Designing a nanobody against a PemK/MazF family toxin

The target is a PemK/MazF family toxin from a type II toxin-antitoxin system of Lactobacillales. The site centers on a helical stretch with both charged and hydrophobic side chains, bordered by strands and loops.

Target sequence: MKAMDIYIADVPFDDIDKSKVRPALVVKVSQNRVNVFKITSKYKNKSNVIKQLYYPIKEWKSAGLSHPSYVDTHRTYNLPQEKIFAKKPLGKLSDIDRIQLFEFIQAKLGEQKRQK

Starting nanobody: QVQLQESGGGLVQAGGSLRLSCAASGSGYRMALAGWYRQAPGKQRELLASIISPAWIEYADSVKDRFTISRDNAKNTVYLQINSLKPEDTAVYYCNSKKLDRRRRLLEYWGQGTQVTVSS

The predicted pose of the binder on its target:
Amino acid sequence: MKAMDIYIADVPFDDIDKSKVRPALVVKVSQNRVNVFKITSKYKNKSNVIKQLYYPIKEWKSAGLSHPSYVDTHRTYNLPQEKIFAKKPLGKLSDIDRIQLFEFIQAKLGEQKRQK
Amino acid sequence: QVQLQESGGGLVQAGGSLRLSCAASGSGYRMALAGWYRQAPGKQRELLASIISPAWIEYADSVKDRFTISRDNAKNTVYLQINSLKPEDTAVYYCNSKKLDRRRRLLEYWGQGTQVTVSS
């Protein structure tokens, strides 16, 4: 398991004691835990505030995803590794998307600073 | 005119350490995705580590416990600390830098390489 790999994971909802099995982008791997972003294909019906936090994956097919998909950047989730269901990833985020995702996150942080 | 200049290689005894450096230069060029690779004779070039930020680092499984990548954005430089060196770490070590152009295409640059030789 490496950074920028995409796995199927059981990811909790923010506000309720429930979770959903979905693609997740690995950001950092620790001894028994992993930090991930959620990946979703559900974009069309989200509010404009939510859509501003969704990074559109450019090379989603080569990353192993079956549909146009987004990285939900509103937060990371620190999960125990047993929430990751497979030994092999679906795929890996391409170098183009790694660079663009980082730029996307930095732009959002800069916007937040200007508003304060 | 972008150039990557590696330094810090050399001969070291098994168990030793080296710190490799790679400085990028040329007309305001700033590294985005920086990395270290190595190539031993008769083998394919392999990724060892890559970095965008301190929070976004990748390591190859073979080196994750012994090698540490870091960068100094003010100096436009990426480093690789290589500890507990073994004879099988003997290789040419290459710096790599990847960045998107104005049309969002991936541009890739390589250094000349620095030799690391680990004696038993």
């Amino acid at each position: 398991m490496k950074a920028m790999d995409i796995y199927i994971a059981d990811v909790p909802f923010d506000d309720i004691d429930k979770s959903k099995v979905r693609p997740a982008l690995v950001v950092k791997v620790s001894q028994n835990r992993v930090n991930v972003f959620k990946i979703t294909s559900k974009y069309k019906n989200k509010s404009n505030v939510i859509k501003q936090l969704y990074y559109p994956i450019k090379e989603w097919k080569s990353a192993g995803l079956s549909h146009p998909s987004y990285v939900d950047t509103h937060r990371t989730y620190n999960l125990p590794q047993e929430k990751i269901f497979a030994k092999k990833p679906l795929g890996k985020l391409s170098d183009i998307d790694r660079i663009q995702l980082f730029e996307f996150i930095q732009a959002k942080l800069g916007e937040q600073k200007r508003q304060k | 005119q972008v150039q990557l200049q590696e330094s810090g290689g050399g001969l070291v005894q098994a168990g030793g350490s080296l710190r490799l450096s790679c400085a990028a230069s040329g007309s305001g060029y700033r590294m985005a995705l920086a990395g270290w690779y190595r190539q031993a004779p008769g083998k394919q070039r392999e990724l060892l580590a890559s970095i965008i930020s301190p929070a976004w680092i990748e390591y190859a499984d073979s080196v994750k416990d012994r090698f540490t990548i870091s960068r100094d954005n003010a100096k436009n430089t990426v480093y690789l600390q290589i500890n507990s060196l073994k004879p099988e770490d003997t290789a040419v070590y290459y710096c790599n830098s990847k960045k998107l152009d104005r049309r969002r295409r991936l541009l890739e640059y390589w250094g000349q390489g620095t030799q690391v030789t680990v004696s038993s």

Every structure and binding outcome here is computed, and none is measured. Numbering runs sequentially along each chain, without an antibody scheme. Each candidate is built from and compared with the reference, the best design so far. Replaced residues belong to the binder, and the partners they contact belong to the target.

1. Say we engineer p.Ile52Leu + p.Arg104Tyr + p.Leu106Ala into the binder. In CDR2, Ile52 rests on Arg98 and Phe102. In CDR3, Arg104 hydrogen-bonds to Gln100 and pairs with Glu103, while Leu106 lies against Ile96. Gain, loss, or no real change in predicted binding? Result: A large loss. Leu52 adds Ile99 and Ala106 still meets Ile96, but Tyr104 merely leans on Gln100. The lost polar bonds may contribute.

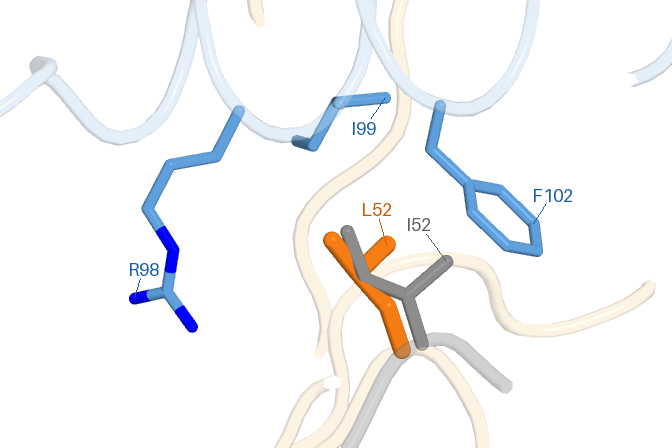
Binder p.Ile52Leu beside target Arg98, Ile99 and Phe102, with the old side chain gray, the new orange and the target blue. These views use one predicted model apiece and draw its polar contacts as dashes; a bond that most other predictions lack is treated as absent in the text.

2. Binder Glu58, in CDR2, forms salt bridges with Lys92 and Arg98, and Leu106 covers Ile96. Is p.Glu58Asp + p.Leu106Pro a stronger or weaker predicted binder than the reference? Result: Much weaker. Asp58 retains only Lys92, and Pro106 hardly reaches Ile96. Both side chains may be too short.

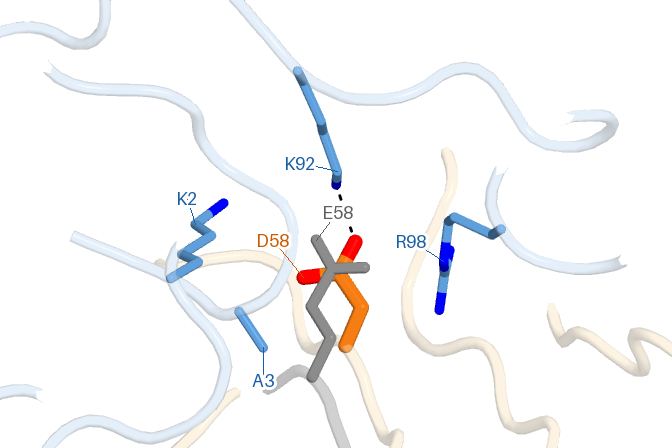
Binder p.Glu58Asp with target Lys92 and Arg98.

3. Binder Ala32, in CDR1, grazes Ile99, Ile52 contacts Arg98 and Phe102, and Leu106 contacts Ile96. How would p.Ala32Val + p.Ile52Asn + p.Leu106Ala change modelled engagement? Result: It weakens greatly. Val32 settles on Ile99 and Asn52 hydrogen-bonds to Arg98, while binder Trp56 trades Val27 for Arg98. These gains apparently cannot offset thinner hydrophobic cover of Phe102 and Ile96.

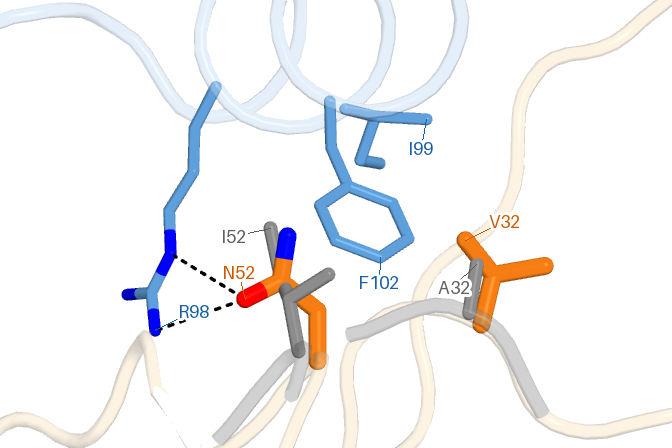
Binder p.Ile52Asn and p.Ala32Val near target Arg98, Ile99 and Phe102.

4. In CDR2, Ser50 hydrogen-bonds to Arg98 and Ile57 skims Ala3. In CDR3, Leu100 lies across Ile96, Ile99 and Gln100. Does p.Ser50Thr + p.Ile57Val + p.Leu100Gly improve predicted affinity? Result: Yes, and this candidate becomes the reference. Thr50 keeps the bond, Val57 has no stable partner, and Gly100 makes only faint contact. Binder Asp61, in the framework, now pairs with Lys2, the Asp101 backbone bonds to Gln100, and Arg104 bonds to Tyr55. Glycine may let CDR3 resettle, though its effect is not isolated.

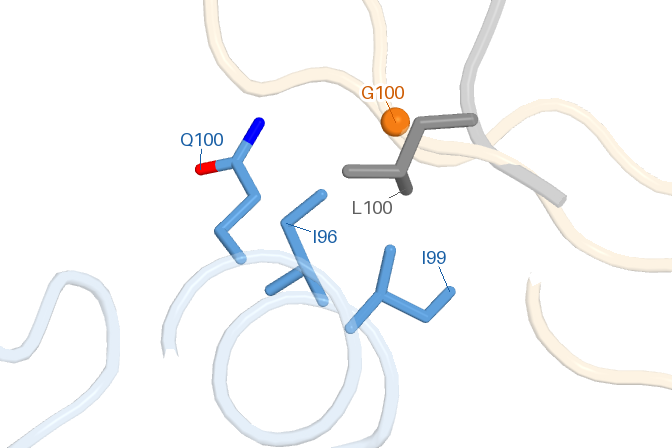
Binder p.Leu100Gly opposite target Ile96, Ile99 and Gln100.

5. In CDR3, Arg105 brushes Ile96, and Leu106 now rests on Asp95 and Ile96. Would p.Arg105Gln + p.Leu106Gly be considered affinity-maturing in the model? Result: No, predicted affinity erodes sharply. No reliable binding arrangement emerges. Stripping away the leucine, the more engaged residue, is a plausible cause.

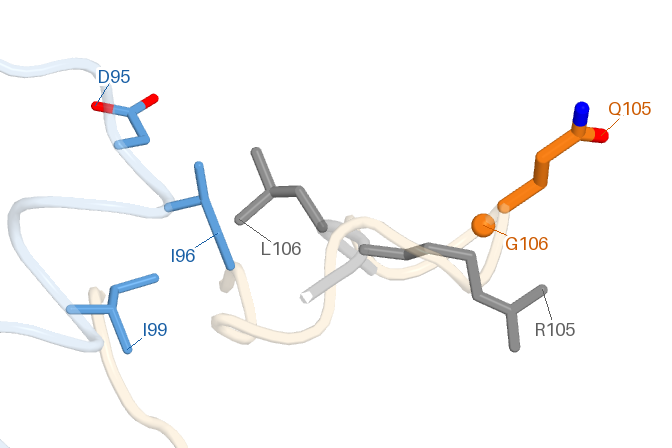
Binder p.Arg105Gln and p.Leu106Gly, overlaid on the reference pose, near target Asp95 and Ile96.

6. Assume p.Ser53Gly + p.Glu58Gln is introduced, where CDR2's Ser53 touches Phe102 and Glu58 pairs with Arg98. Is binding predicted to drop? Result: Yes, it drops. Gly53 scarcely meets Phe102, although binder Pro54 moves against it. Neutral Gln58 bonds to the Ala3 backbone, probably a poor exchange for a salt bridge.

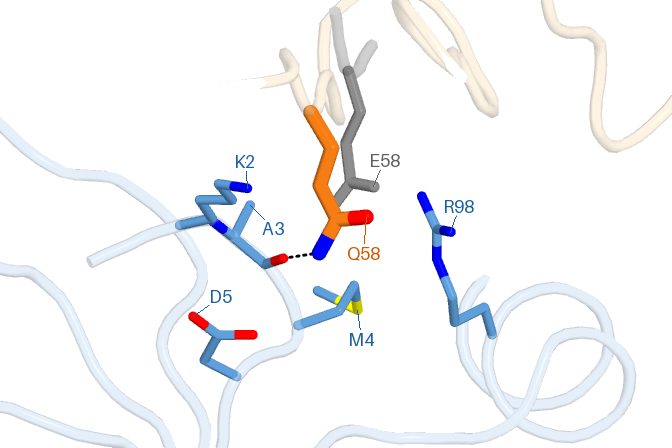
Binder p.Glu58Gln with target Ala3 and Arg98.

7. Say we make p.Ser53Asn + p.Arg104Thr. Ser53 touches Phe102. Arg104 now hydrogen-bonds to Tyr55, Gln100 and the Pro56 backbone, lies along Lys58 and pairs with Asp97. Is a gain, loss or no real change expected? Result: A large loss. Asn53 keeps Phe102, but Thr104 seems too short for arginine's polar network. Binder Asp101 also loses its bond to Gln100, and Leu106 leaves Asp95.

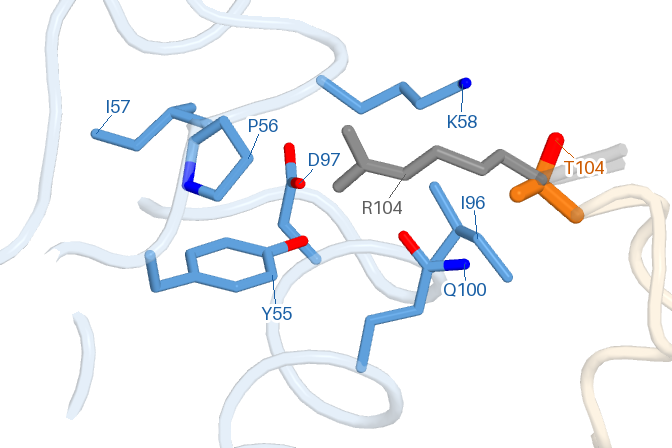
Binder p.Arg104Thr among target Tyr55, Pro56, Asp97 and Gln100.

8. Binder Thr50 bonds to Arg98, and Leu106 covers Asp95 and Ile96. Is p.Thr50Tyr + p.Leu106Gly predicted to bind more strongly or weakly? Result: Far more weakly. The complex cannot be modelled with confidence. Tyrosine may crowd the interface, glycine may leave a gap, or both.

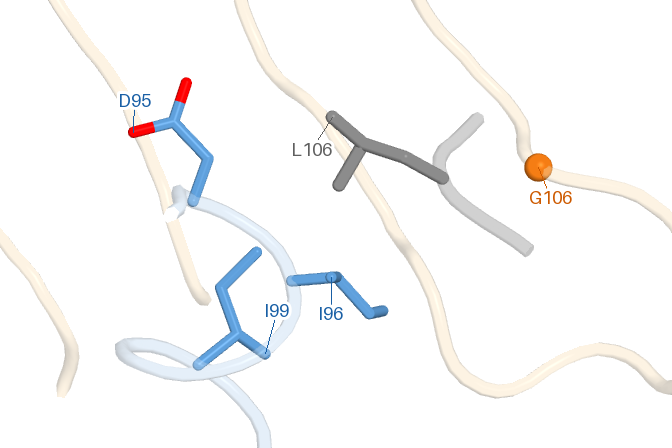
Binder p.Leu106Gly, overlaid on the reference pose, near target Asp95 and Ile96.

9. Starting again from Thr50 on Arg98 and Leu106 on Asp95 and Ile96, how would p.Thr50Asp + p.Leu106Ile change predicted engagement? Result: It strengthens, and this candidate becomes the reference. Ile106 preserves leucine's contacts, while Asp50 forms a salt bridge with Arg98. That attraction plausibly outweighs repulsion from nearby target Asp95, though the replacements are not tested separately.

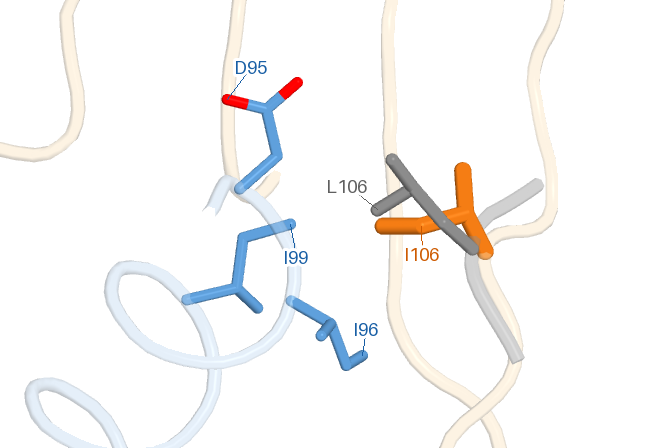
Binder p.Leu106Ile against target Asp95, Ile96 and Ile99.

10. In CDR1, Leu33 nestles among Asp95, Arg98 and Ile99, while CDR3's Arg105 just reaches Ile96. Does p.Leu33Tyr + p.Arg105Ile improve computed affinity? Result: No, it falls steeply. The model finds no dependable placement. An aromatic ring may be too bulky for leucine's niche.

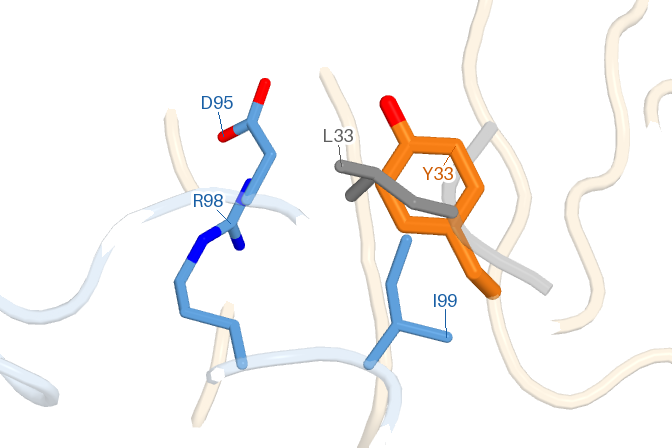
Binder p.Leu33Tyr with target Asp95, Arg98 and Ile99.

11. Binder Ala32 grazes Ile99 and Glu103, Arg104 holds its network around Asp97, and Arg105 grazes Ile96. Would p.Ala32Tyr + p.Arg104Thr + p.Arg105Phe mature predicted affinity? Result: No, it erodes badly. Tyr32 gains packing on Ile99, Phe102 and Glu103, and Phe105 stays peripheral. Thr104 again forfeits the network, the likeliest cost. Binder Ile52 loses Ile99, and Asp101 loses its Gln100 bond.

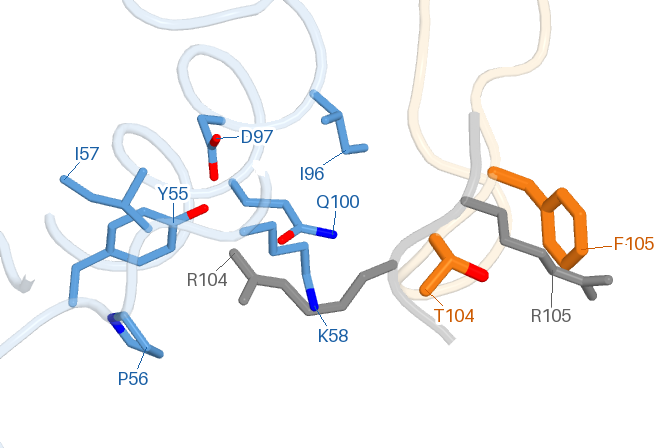
Binder p.Arg104Thr and p.Arg105Phe near target Tyr55, Ile96, Asp97 and Gln100.

12. Assume p.Asp50Tyr + p.Arg105Phe is introduced, where Asp50 pairs with Arg98 and Arg105 skims Ile96. Is binding predicted to drop? Result: Yes, severely, with no trustworthy pose. Phe105 still allows a pose in candidate 11, so suspicion falls on Tyr50, which adds bulk and removes the charge.

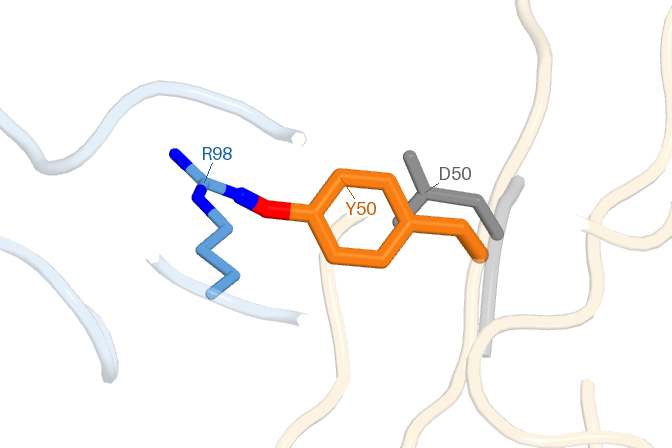
Binder p.Asp50Tyr facing target Arg98.

13. Say we engineer p.Ser53Thr + p.Glu58Ala + p.Asp101Ser. Ser53 touches Phe102, Glu58 pairs with Lys92 and Arg98, and the backbone of CDR3's Asp101 bonds to Gln100. Predicted gain, loss or no real change? Result: A large loss. Thr53 keeps Phe102, but Ala58 and Ser101 lack lasting contacts, and binder Arg104 releases Tyr55 and Pro56. Polar anchoring appears to suffer in both loops.

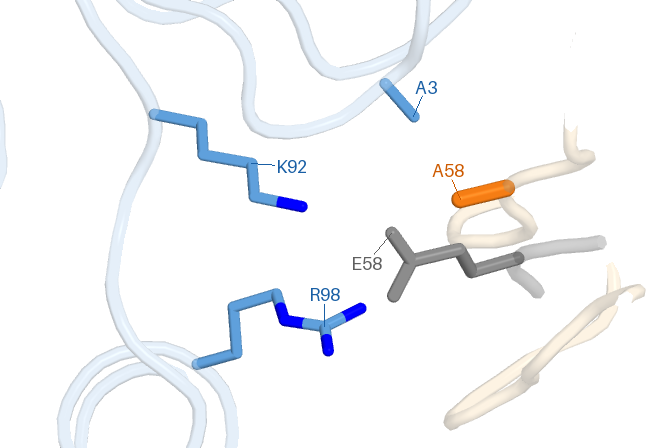
Binder p.Glu58Ala with target Lys92 and Arg98.

14. Binder Asp50 pairs with Arg98, Arg104 bonds around Asp97, and Ile106 covers Asp95 and Ile96. Is p.Asp50Glu + p.Arg104Phe + p.Ile106Phe a stronger or weaker binder in the model? Result: Much weaker, and its placement is uncertain. Phenylalanine cannot supply arginine's bonds, and the larger residues at 50 and 106 may also fit poorly.

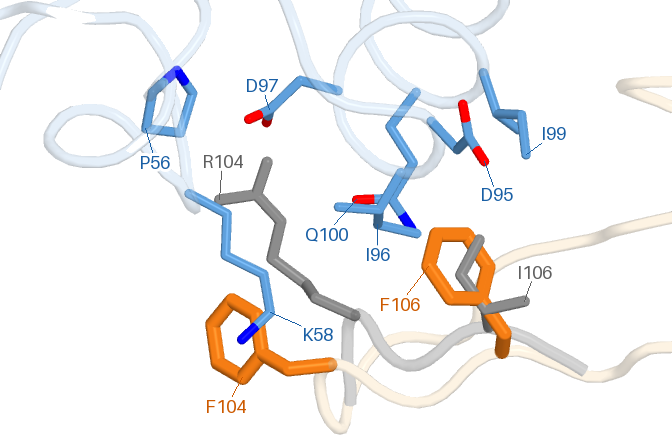
Binder p.Arg104Phe and p.Ile106Phe, overlaid on the reference pose, near target Asp95, Ile96 and Asp97.

15. Binder Glu58 pairs with Lys92 and Arg98, and Arg104 with Asp97 amid its hydrogen bonds. How would p.Glu58Trp + p.Arg104Ile change expected engagement? Result: It weakens. Trp58 leans on Lys2 and Ile104 on target Lys58, while binder Asp101 loses its Gln100 bond. Packing seems an incomplete substitute for charge pairing. The contacts do not explain why this loss is milder than others at position 104.

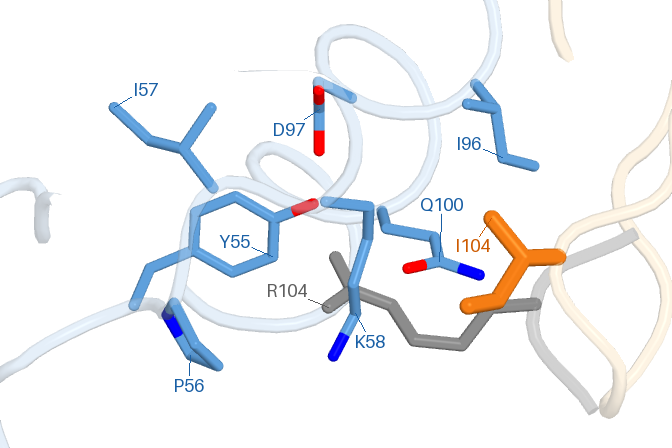
Binder p.Arg104Ile with target Lys58, Asp97 and Gln100.

16. In CDR2, Ala55 brushes Val27. In CDR3, Lys98 lies against Asp95 and forms a salt bridge with it. Does p.Ala55Gly + p.Lys98Phe improve predicted affinity? Result: No, it drops heavily. No convincing complex forms in the model, probably because an uncharged ring now faces that aspartate.

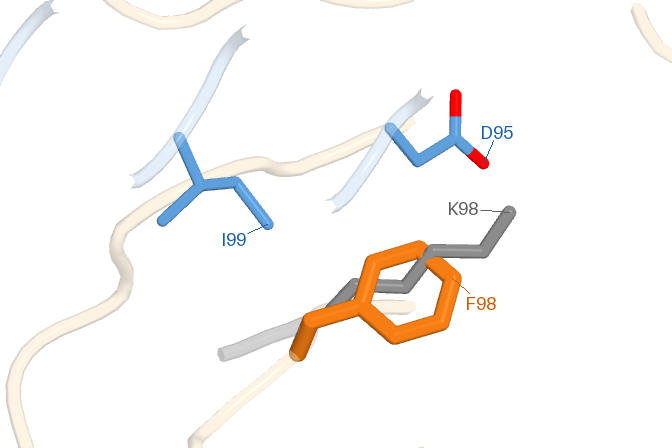
Binder p.Lys98Phe, overlaid on the reference pose, near target Asp95 and Ile99.

17. Binder Ala32 skims Ile99 and Glu103, and Leu33 sits among Asp95, Arg98 and Ile99. Would p.Ala32Val + p.Leu33Met count as affinity-maturing in the model? Result: No, predicted affinity stays about flat, and the reference stands. Flexible Met33 keeps leucine's partners, Val32 meets Glu103, and binder Trp56 gains Val27. Meanwhile Ile52 loses Ile99, Ser53 loses Phe102 and Glu58 loses Arg98, so the changes may cancel.

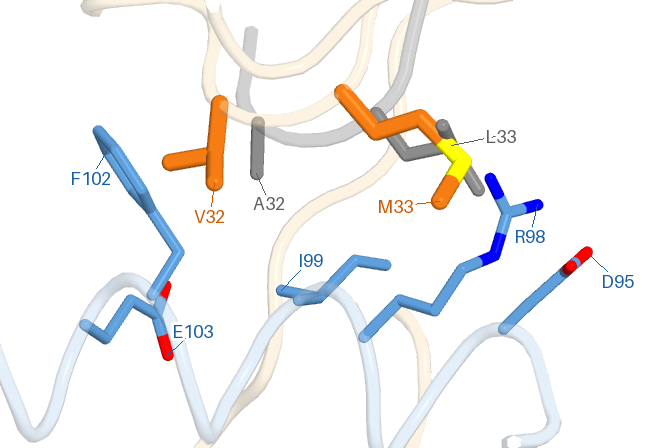
Binder p.Leu33Met and p.Ala32Val along target Asp95, Arg98, Ile99 and Glu103.

18. Assume p.Ser53Gln + p.Asp101Thr + p.Arg104Lys is introduced. Ser53 touches Phe102, Asp101 bonds through its backbone to Gln100, and Arg104 links Tyr55, Pro56, Asp97 and Gln100. Is binding predicted to drop? Result: Yes, greatly. Gln53 keeps Phe102, but Thr101 only grazes Gln100, Lys104 merely rests on target Lys58, and binder Asp61 loses Lys2. Positive charge alone seems insufficient without arginine's branched hydrogen-bonding tip.

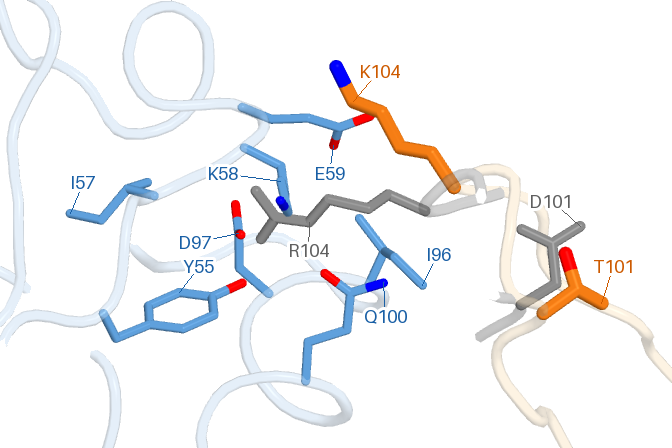
Binder p.Arg104Lys and p.Asp101Thr near target Lys58, Asp97 and Gln100.

The best design overall is candidate 9, carrying p.Ser50Asp + p.Ile57Val + p.Leu100Gly + p.Leu106Ile relative to the start. It is predicted to bind far better than the starting nanobody, with a confidently modelled interface.

Final sequence: QVQLQESGGGLVQAGGSLRLSCAASGSGYRMALAGWYRQAPGKQRELLADIISPAWVEYADSVKDRFTISRDNAKNTVYLQINSLKPEDTAVYYCNSKKGDRRRRILEYWGQGTQVTVSS

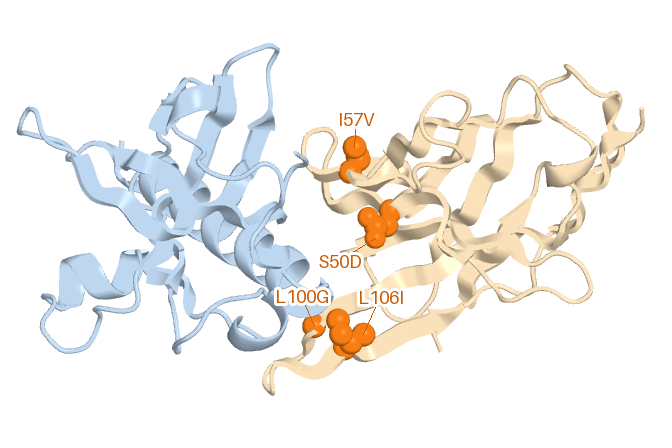
The final complex, with the target pale blue, the binder pale orange and side chains differing from the start as orange spheres.

The predictions favor hydrophobic cover of the target helix, surrounded by matched charges. Binder position 33 suits leucine or methionine against Ile99, and 106 suits leucine or isoleucine against Ile96. Binder Ile52 and Trp56 cover Phe102, with the never-replaced tryptophan also reaching Met4, Leu101 and Ile105.

Among charges, the predictions favor binder Asp50 and Glu58 facing target Arg98, with Glu58 also reaching Lys92, and binder Lys98 facing Asp95. Binder Arg104 ties together Tyr55, Pro56, Asp97 and Gln100, and every candidate replacing it fares worse. Binder Asp61 and the Asp101 backbone add polar links in designs with glycine at 100.

The predictions disfavor aromatic rings at binder positions 33, 50 and 98, very small or aromatic residues at 106, and shortening or neutralizing Glu58. Because every candidate combines replacements, these preferences remain inferences.